The target here is the TfoX N-terminal domain-containing protein from a Cytophagales bacterium, possibly one domain of the full protein. TfoX proteins are best known as regulators of natural competence, the uptake of DNA by bacteria.

Target sequence: MTSPSEVLASIAEQQPDVYKLGKTFGNPCLKLVSTNKVPVMAREASIVLKLPQETINMLLKEEGNRMYIPMTGKPMKEWLEVPDTYAHRWEALIGEATAFIQTS

The site combines strand residues (Gly22 to Thr24, Lys31, Lys50, Trp79) with two loop stretches, Ser34 to Val38 and Pro70 to Lys77. Phe25, Met71, Met76 and Trp79 give it greasy patches, and lysines ring them, so it offers both hydrophobic and positively charged surface.

The binder is an 84-residue minibinder.

Starting binder sequence: GESEVEYRATVYRLRDEDGNRFELRVDRVTREGEEPRLFHSVENPDGDDTVDRDFYSDVIRSPEDAEKLVRAGKLTVLSERELQ

In silico complex, binder last:
């Protein structure tokens, strides 16, 4: 199984005009080349994405998806953690997150 | 008596793991007889968008949050100053 960070690295390699790799407080992430905004970051067995609340509400109905809490301990709106049991959906979700932050 | 208001603003210059510099501004407003209220923002002082200011502002809401990240090795404090 390809790790979350390897998935992000592959996406950045395939789409260097859109994404570059970075870190957010220890988590590997994608940054948009145009704005430096972060649509997604990787944890050991999951990715964390910024998504519209409507999309989050639908995904929270699926077992294992949960709201993200950063190390500073306070929940962040519009950020969903998606475990690697759904890795087959990650690329599509990353695309949705990217579109969301470009219109935010 | 009349209510008095004390205002203090502190700016922390910070650097993240990628070497990006940014500022955390914390405004502290204290009305007589009340606990201080904090307001914060993340700024890019050089006018570029080196960090995701919205994301950083949501993670770092206070000096205490910044200290947690410093202790974890995720931030470095470059300077601290009070504003008038």
């Amino acid at each position: 199984m390809t790790s979350p960070s390897e998935v992000l690295a592959s996406i950045a390699e395939q789409q260097p005009d859109v994404y570059k790799l970075g870190k957010t407080f220890g988590n590997p992430c994608l940054k948009l080349v145009s704005t430096n905004k972060v649509p997604v970051m990787a944890r050991e067995a999951s990715i964390v994405l910024k998504l519209p609340q409507e999309t989050i509400n639908m995904l929270l109905k699926e077992e294992g998806n949960r709201m993200y809490i950063p190390m500073t301990g306070k929940p962040m709106k519009e950020w969903l953690e998606v475990p690697d049991t759904y890795a087959h959906r990650w690329e599509a979700l990353i695309g949705e997150a990217t579109a969301f932050i470009q219109t935010s | 008596g009349e209510s008095e208001v004390e205002y203090r603003a502190t700016v922390y210059r910070l650097r993240d793991e990628d070497g990006n510099r940014f500022e955390l501004r914390v405004d502290r407003v204290t009305r007589e007889g009340e606990e201080p209220r904090l307001f914060h923002s993340v700024e890019n002082p050089d006018g570029d968008d080196t960090v995701d200011r919205d994301f950083y502002s949501d993670v770092i809401r206070s000096p205490e949050d910044a200290e947690k990240l410093v202790r974890a090795g995720k931030l470095t404090v470059l300077s601290e100053r009070e504003l008038q």

Everything below, structures and outcomes alike, comes from computer prediction judged at the binding interface, not from measurement.

In the starting design, the binder's Phe55 sits among target Thr24, Phe25, Met41, Met76 and Trp79. Asp18 pairs with Lys31, and Asp52 reaches the backbone of Val38. Each candidate below is compared with the best design so far.

## Candidate 1: Asp49Asn + Phe55His

Given Asp49Asn + Phe55His, the model would expect improved binding, so both swaps are kept. Residue 49, in a loop, keeps its backbone hydrogen bond to target Asn36 and now also packs on Thr35. On the first helix, Phe55 gives up a broad greasy contact; His55 hydrogen-bonds to Thr24 and rests on Val38 and Trp79. A polar ring can probably use the mixed character of this pocket, but the two swaps can't be credited separately.

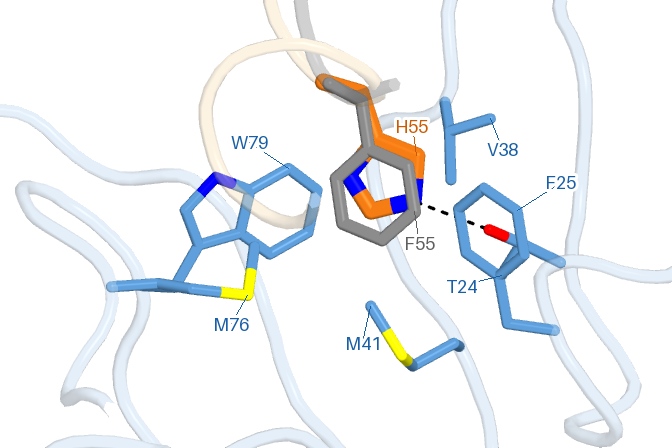
Phe55His, with the old side chain gray, the new one orange and target residues including Thr24, Val38 and Trp79 blue. Here and below, any dashes link polar atoms that lie close in one sampled model; the text goes by what most predictions agree on, which may be fewer bonds.

## Candidate 2: Asp18Trp + Asp65Gln

The Asp18Trp + Asp65Gln change seems to hurt predicted binding badly, and it is dropped. Asp18, in a loop, has a salt bridge with target Lys31 and a hydrogen bond to the backbone of Lys23. Asp65, on the second helix, packs on Thr72. With both replaced, the model can't settle on a binding arrangement, so there are no new contacts to read. Trp18 has no charge to offer Lys31, which is a likely part of the problem.

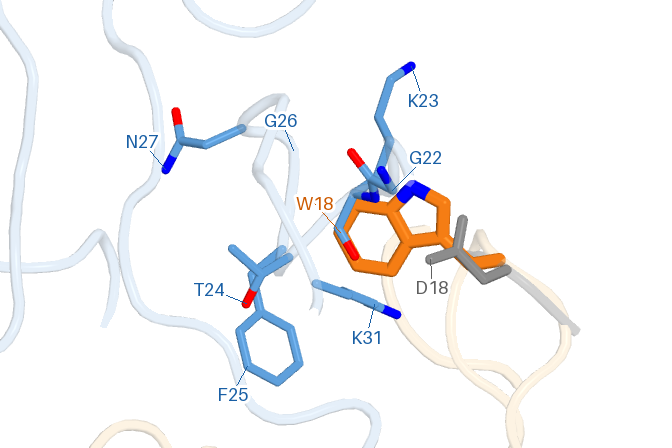
Asp18Trp laid onto the earlier design's pose, near target Gly22, Lys23 and Lys31.

## Candidate 3: Thr50Ser + Leu75Met

Thr50Ser + Leu75Met appears detrimental to predicted binding, so the best design so far stands. Both are loop positions. Thr50 makes a backbone hydrogen bond to target Asn36, which Ser50 all but loses. Leu75 packs on Phe25, where Met75 has only a faint contact. Glu17 and Asp18 also lose contacts around Gly22 to Phe25, while Ile60 gains Phe25. Since Ser50 has the same backbone as Thr50, the lost bond suggests a shift in the loop rather than missing chemistry.

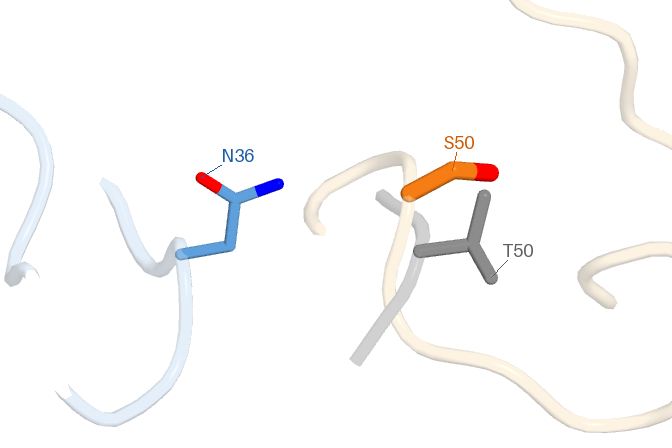
Thr50Ser, shown with target Asn36.

## Candidate 4: Asp58Ile + Val59His

Note re Asp58Ile + Val59His: the pair greatly weakens predicted affinity for the target, and neither swap is kept. On the first helix, Asp58 bridges to target Lys50, hydrogen-bonds to Trp79 and touches Met76. Val59 packs on Phe25 and Met76 while its backbone bonds to Thr72. The altered pair gives no dependable placement. Ile58 can't pair with a lysine, and His59 puts a polar ring where a small greasy side chain sat; either could plausibly contribute.

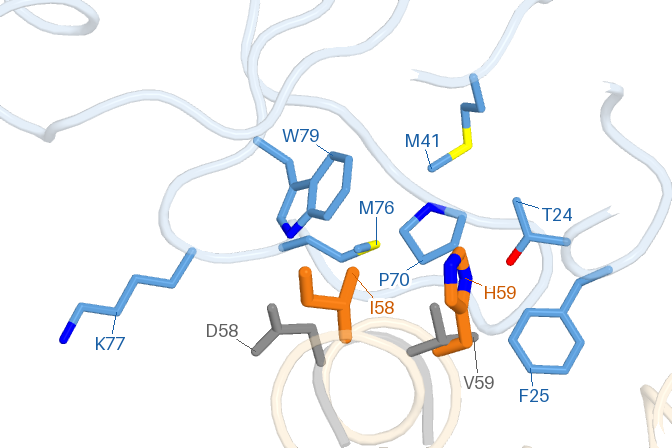
Asp58Ile and Val59His laid onto the earlier design's pose, near target Phe25, Met76 and Trp79.

## Candidate 5: Glu17Arg + Asn20Arg

Entry type: variant. Change: Glu17Arg + Asn20Arg. Predicted verdict: strongly destabilizing for binding, so not carried forward. Loop residue Glu17 packs on target Lys23 and Phe25 and hydrogen-bonds to the backbone of Phe25 and Gly26. Asn20, on a strand, only grazes Lys31. The model loses its grip on where this version docks. Two new positive charges beside Lys23 and Lys31 probably invite repulsion.

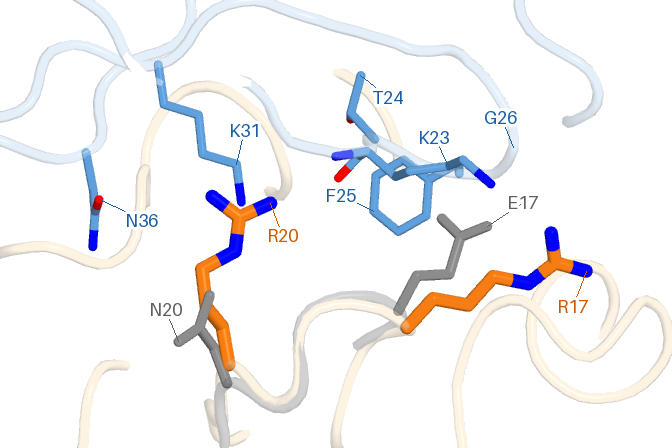
Glu17Arg and Asn20Arg laid onto the earlier design's pose, near target Lys23, Phe25 and Lys31.

## Candidate 6: Asp58Tyr + Arg61Trp

When introduced into this binder, Asp58Tyr + Arg61Trp severely impairs predicted binding, and the best design so far is unchanged. Asp58 has the Lys50, Met76 and Trp79 contacts described above. Arg61, in the loop after the helix, packs on target Lys74 and hydrogen-bonds to the backbone of Pro75. No trustworthy pose comes back. Tyr58 lacks the negative charge that Lys50 favors, a reasonable suspect, though Trp61 may be just as much to blame.

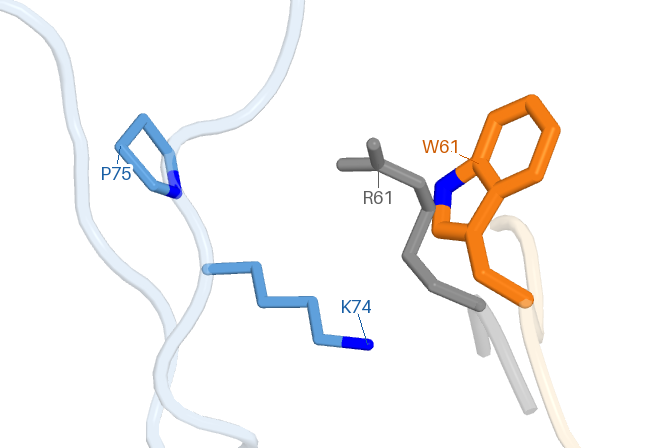
Arg61Trp laid onto the earlier design's pose, near target Lys74 and Pro75.

## Candidate 7: Arg61Leu + Asp65Gly

Given Arg61Leu + Asp65Gly, the model would expect diminished binding, and the swaps are left out. This time the pose holds. Leu61 packs on target Thr72 and Lys74 but loses the hydrogen bond to the backbone of Pro75, which a hydrocarbon side chain can't make. Gly65 has almost no side chain left to press on Thr72. His55 gains Thr24, but Glu17 and Asp18 lose contacts on the Gly22 to Phe25 stretch.

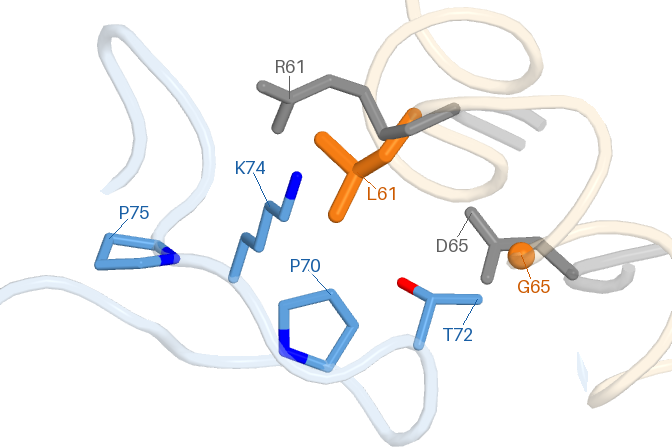
Arg61Leu and Asp65Gly, with target Pro70, Thr72, Lys74 and Pro75.

## Candidate 8: Asp52Ser + Arg61Phe

The Asp52Ser + Arg61Phe change seems to hurt predicted binding a great deal, so it goes no further. Loop residue Asp52 packs on target Lys37 and hydrogen-bonds to the backbone of Val38; Arg61 holds Lys74 and Pro75. The interface can't be modelled with any certainty after the swap. Ser52 is shorter and uncharged beside a lysine, and Phe61 can't replace the polar contact to Pro75. Both losses are plausible causes, and they can't be told apart here.

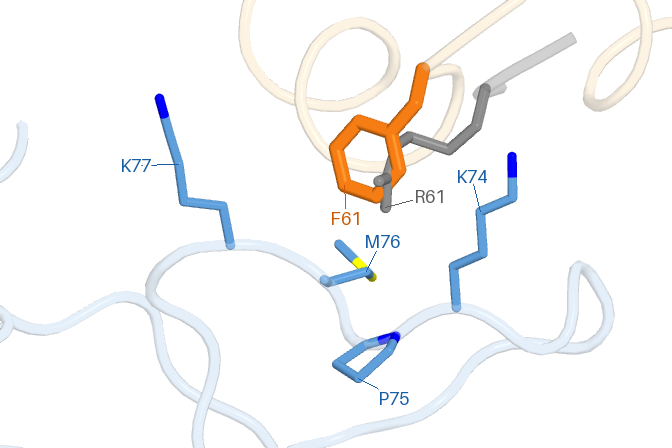
Arg61Phe, with target Lys74, Pro75, Met76 and Lys77.

## Candidate 9: Asp54Asn + Arg61Asn

Asp54Asn + Arg61Asn appears highly detrimental to predicted binding, and both positions revert. Asp54, on the first helix, sits near target Lys37 and Lys50 with little direct contact. Arg61 does more, at Lys74 and Pro75. The docked position becomes unreliable. Asn61 is polar but much shorter than Arg, so it may not reach the Pro75 backbone; the lost charge at residue 54 could matter too.

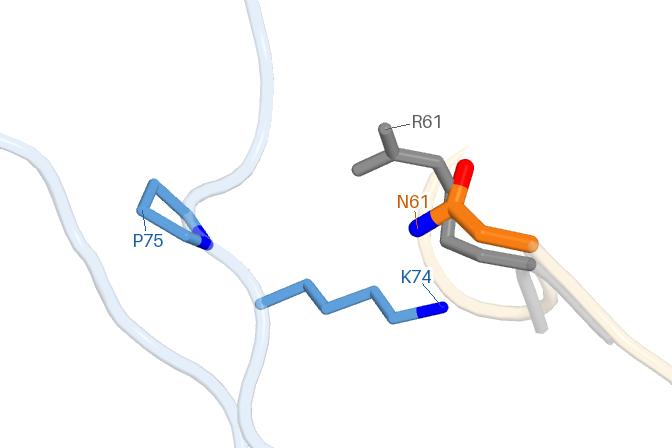
Arg61Asn laid onto the earlier design's pose, near target Lys74 and Pro75.

## Candidate 10: Asp18Asn + Asp65Glu

Note re Asp18Asn + Asp65Glu: it greatly weakens predicted affinity for the target, and it is discarded. Asn18 is nearly the same size as Asp18 but neutral, so the salt bridge with target Lys31 is no longer possible. Glu65 keeps its charge and is one carbon longer where Asp65 packs on Thr72. The model finds no convincing pose. The lost charge at residue 18 is the likelier culprit, though Glu65 isn't cleared.

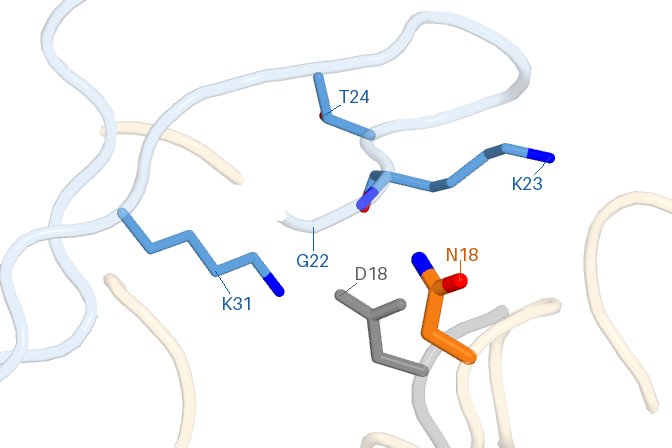
Asp18Asn laid onto the earlier design's pose, near target Gly22, Lys23 and Lys31.

## Candidate 11: Asp54Glu + Val59Ala

Entry type: variant. Change: Asp54Glu + Val59Ala. Predicted verdict: destabilizing for binding, so the previous best remains. Glu54 gains a salt bridge with target Lys50 but also sits near Glu78, a like charge. Ala59 still touches Phe25 and Met76, but its backbone bond to Thr72 is gone. Asn49 loses its backbone bond to Asn36 as well. Ala59 offers less greasy surface than Val59, which probably outweighs the new salt bridge.

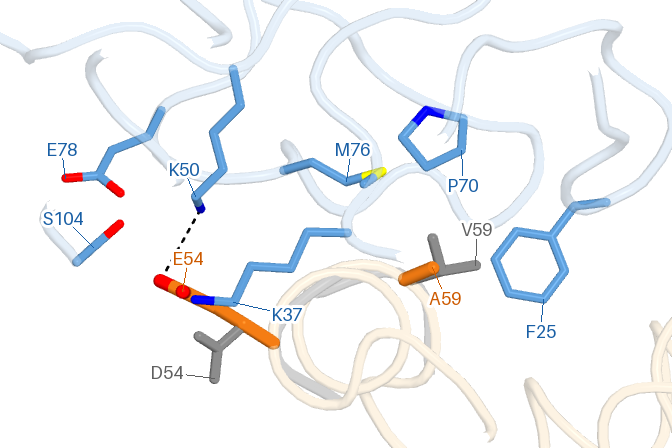
Val59Ala and Asp54Glu, with target Phe25, Lys50, Met76 and Glu78 among those drawn.

## Candidate 12: Asn20Ser + Lys74Tyr

When introduced into this binder, Asn20Ser + Lys74Tyr improves predicted binding to the target, and the pair becomes the new best design so far. Ser20 makes no lasting contact, much as Asn20 barely did. In the loop after the second helix, Lys74 packs on target Phe25 and Gly26; Tyr74 keeps both and adds Met71. An aromatic ring suits that greasy patch better than a charged chain, so Tyr74 is the likelier contributor, though it isn't tested alone.

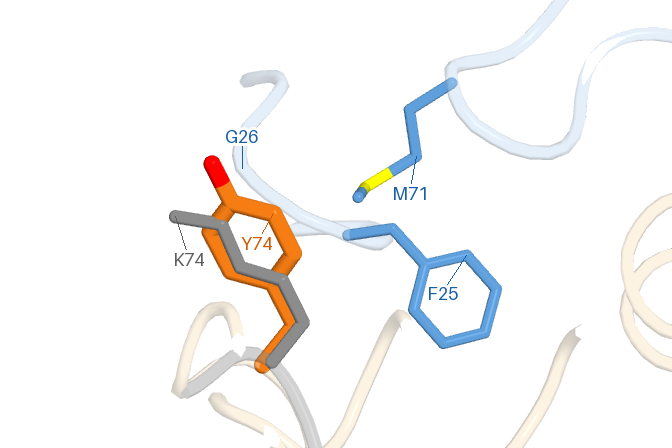
Lys74Tyr, with target Phe25, Gly26 and Met71.

## Candidate 13: Asp18Glu + Arg61Glu

Given Asp18Glu + Arg61Glu, the model would expect binding that is essentially unaltered, so the swaps are not adopted. Glu18 keeps the salt bridge with target Lys31 and the bond to the Lys23 backbone. Glu61 trades the Pro75 backbone bond for a salt bridge with Lys74. Negative charge next to lysines plausibly explains why both changes are tolerated.

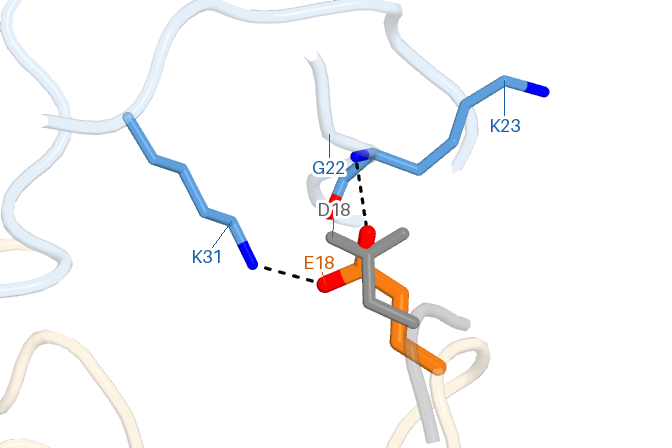
Asp18Glu, with target Gly22, Lys23 and Lys31.

## Candidate 14: Asp52Asn + Asp58Glu

The Asp52Asn + Asp58Glu change seems to hurt predicted binding severely, and it is rejected. Asn52 loses the charge that sits beside target Lys37. Glu58 keeps its charge but is longer than Asp58, in a spot that touches Lys50, Met76 and Trp79. The predicted complex has no firm geometry. If Glu58 contributes, size matters there as well as charge, but Asn52 could be responsible instead.

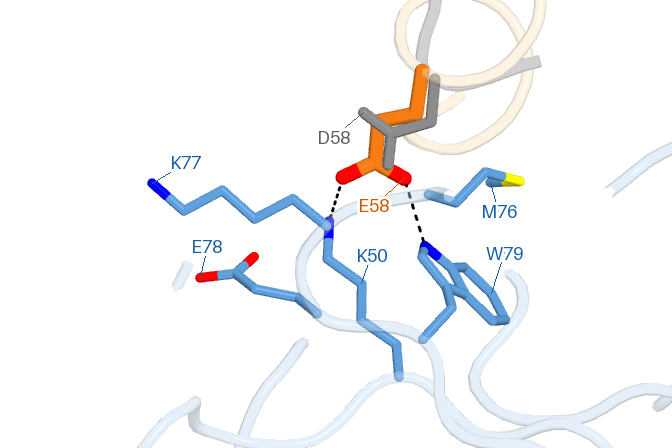
Asp58Glu, with target Lys50, Met76, Lys77, Glu78 and Trp79.

## Candidate 15: Asn49Glu + Leu75Phe

Asn49Glu + Leu75Phe appears strongly detrimental to predicted binding, so neither is kept. Glu49 retains the backbone bond to target Asn36 but no longer packs on Thr35. Phe75 still packs on Phe25, and Glu17 and His55 both gain Thr24. These contacts don't account for so large a drop.

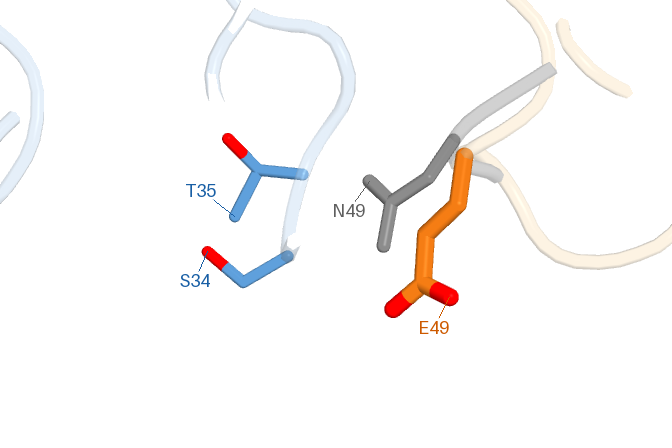
Asn49Glu, with target Ser34 and Thr35.

## Candidate 16: Asp16Thr + Asn49Ile

Note re Asp16Thr + Asn49Ile: it sharply weakens predicted affinity for the target, and the design reverts. Ile49 loses the packing on target Thr35 and nearly all contact with Asn36. Thr16 removes a negative charge near Lys31. Elsewhere, Asp18 loses Gly22 and the Lys23 backbone, and Val59 loses its backbone bond to Thr72. A greasy side chain probably suits the polar Thr35 and Asn36 edge poorly.

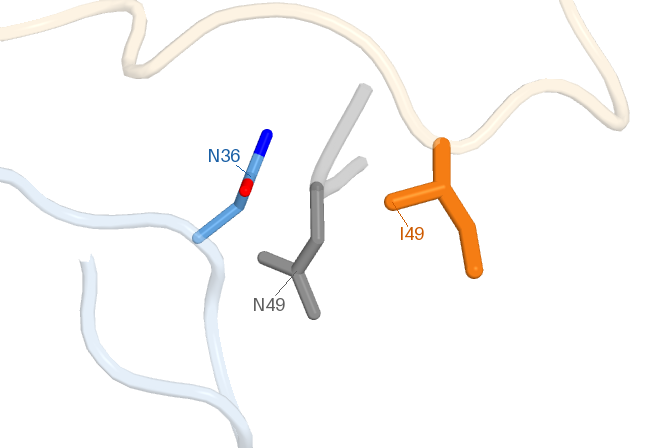
Asn49Ile at target Asn36, with the old binder laid onto the new pose.

## Candidate 17: Arg61Tyr + Tyr74Met

Entry type: variant. Change: Arg61Tyr + Tyr74Met. Predicted verdict: strongly destabilizing for binding, so Arg61 and Tyr74 stay. Tyr61 barely meets target Lys74 and loses the Pro75 backbone bond. Met74 still packs on Phe25 and Met71 but not Gly26, and Leu75 comes away from Phe25. His55 and Val59 pick up contacts without rescuing the result. The lost polar contact at residue 61 is a likely factor, but Met74 may share the blame.

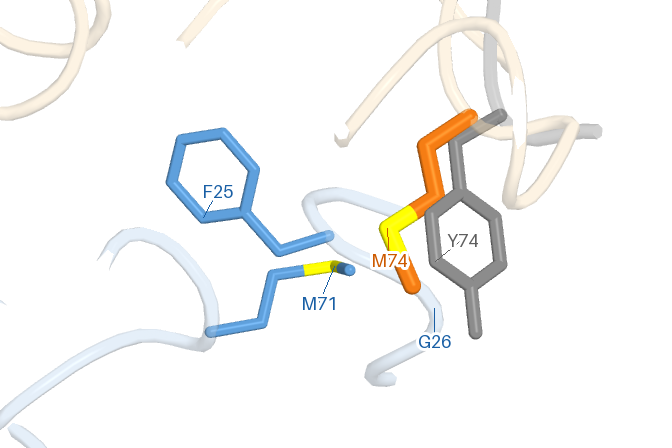
Tyr74Met, with target Phe25, Gly26 and Met71.

## Candidate 18: Glu35Pro + His55Met

When introduced into this binder, Glu35Pro + His55Met improves predicted binding to the target, and both swaps are carried forward. Residue 35 touches nothing on the target before or after. Met55 gives up the hydrogen bond to Thr24 but packs on Thr24, Phe25, Val38 and Trp79. Asp58 trades Lys50 and Trp79 for the backbone of Lys77, and Asp16 gains a salt bridge with Lys31. A flexible, greasy Met plausibly suits this pocket, though Pro35 could also help in ways the contacts don't show.

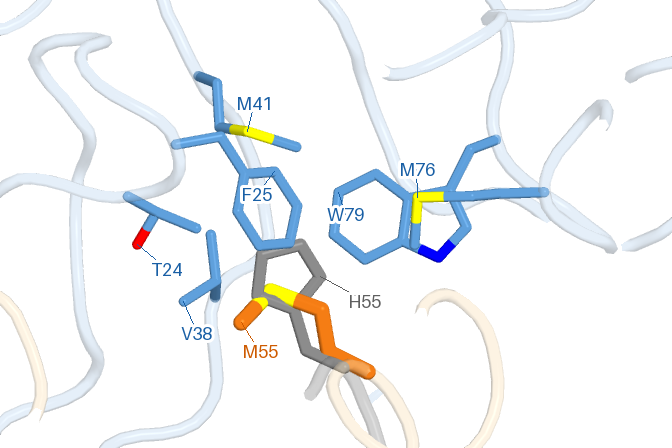
His55Met, with target Thr24, Phe25, Val38, Met41, Met76 and Trp79.

## Where the run ends

This last version is the overall best, predicted to be far better than the start. It carries Asp49Asn, Asn20Ser, Lys74Tyr, Glu35Pro and, at residue 55, Met.

Final binder sequence: GESEVEYRATVYRLRDEDGSRFELRVDRVTREGEPPRLFHSVENPDGDNTVDRDMYSDVIRSPEDAEKLVRAGYLTVLSERELQ

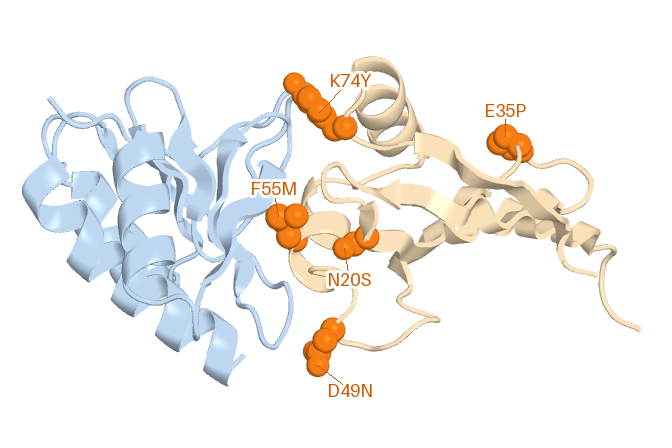
The whole final complex, target pale blue and binder pale orange, with side chains that differ from the start as orange spheres.

## What this target wants from a binder

The predictions favor acidic side chains facing the target's lysines. Residue 18 is the clearest case: Glu is tolerated alongside Arg61Glu, while the candidates with Asn or Trp there fail. Asp16, Glu17, Asp52 and Asp58 also look worth keeping, although every swap tried at them came with a partner. At 58, even Glu appears in a failing pair, so charge alone may not be enough.

The greasy patch around Phe25, Met71, Met76 and Trp79 wants well-fitted hydrophobic side chains: Met at 55, Val at 59, Leu at 75 and Tyr at 74. His at 55 also appears in an improved design, so that pocket accepts some polarity. Leu69 packs there too, but is never varied.

At the Thr35 and Asn36 edge, Asn49 is favored over Glu or Ile, and Thr50 over Ser. Residue 61 wants a polar partner for Lys74 and Pro75: Arg does this, and Glu seems an acceptable substitute. All the designs with Trp, Phe, Tyr, Leu or Asn there do worse, always with a second swap present.

What to avoid, then, is positive charge near Lys23 and Lys31, neutral replacements for the acids, and bulky aromatics at 61. Single swaps would be the natural way to separate the paired effects, and only experiments can show whether any of these designs binds.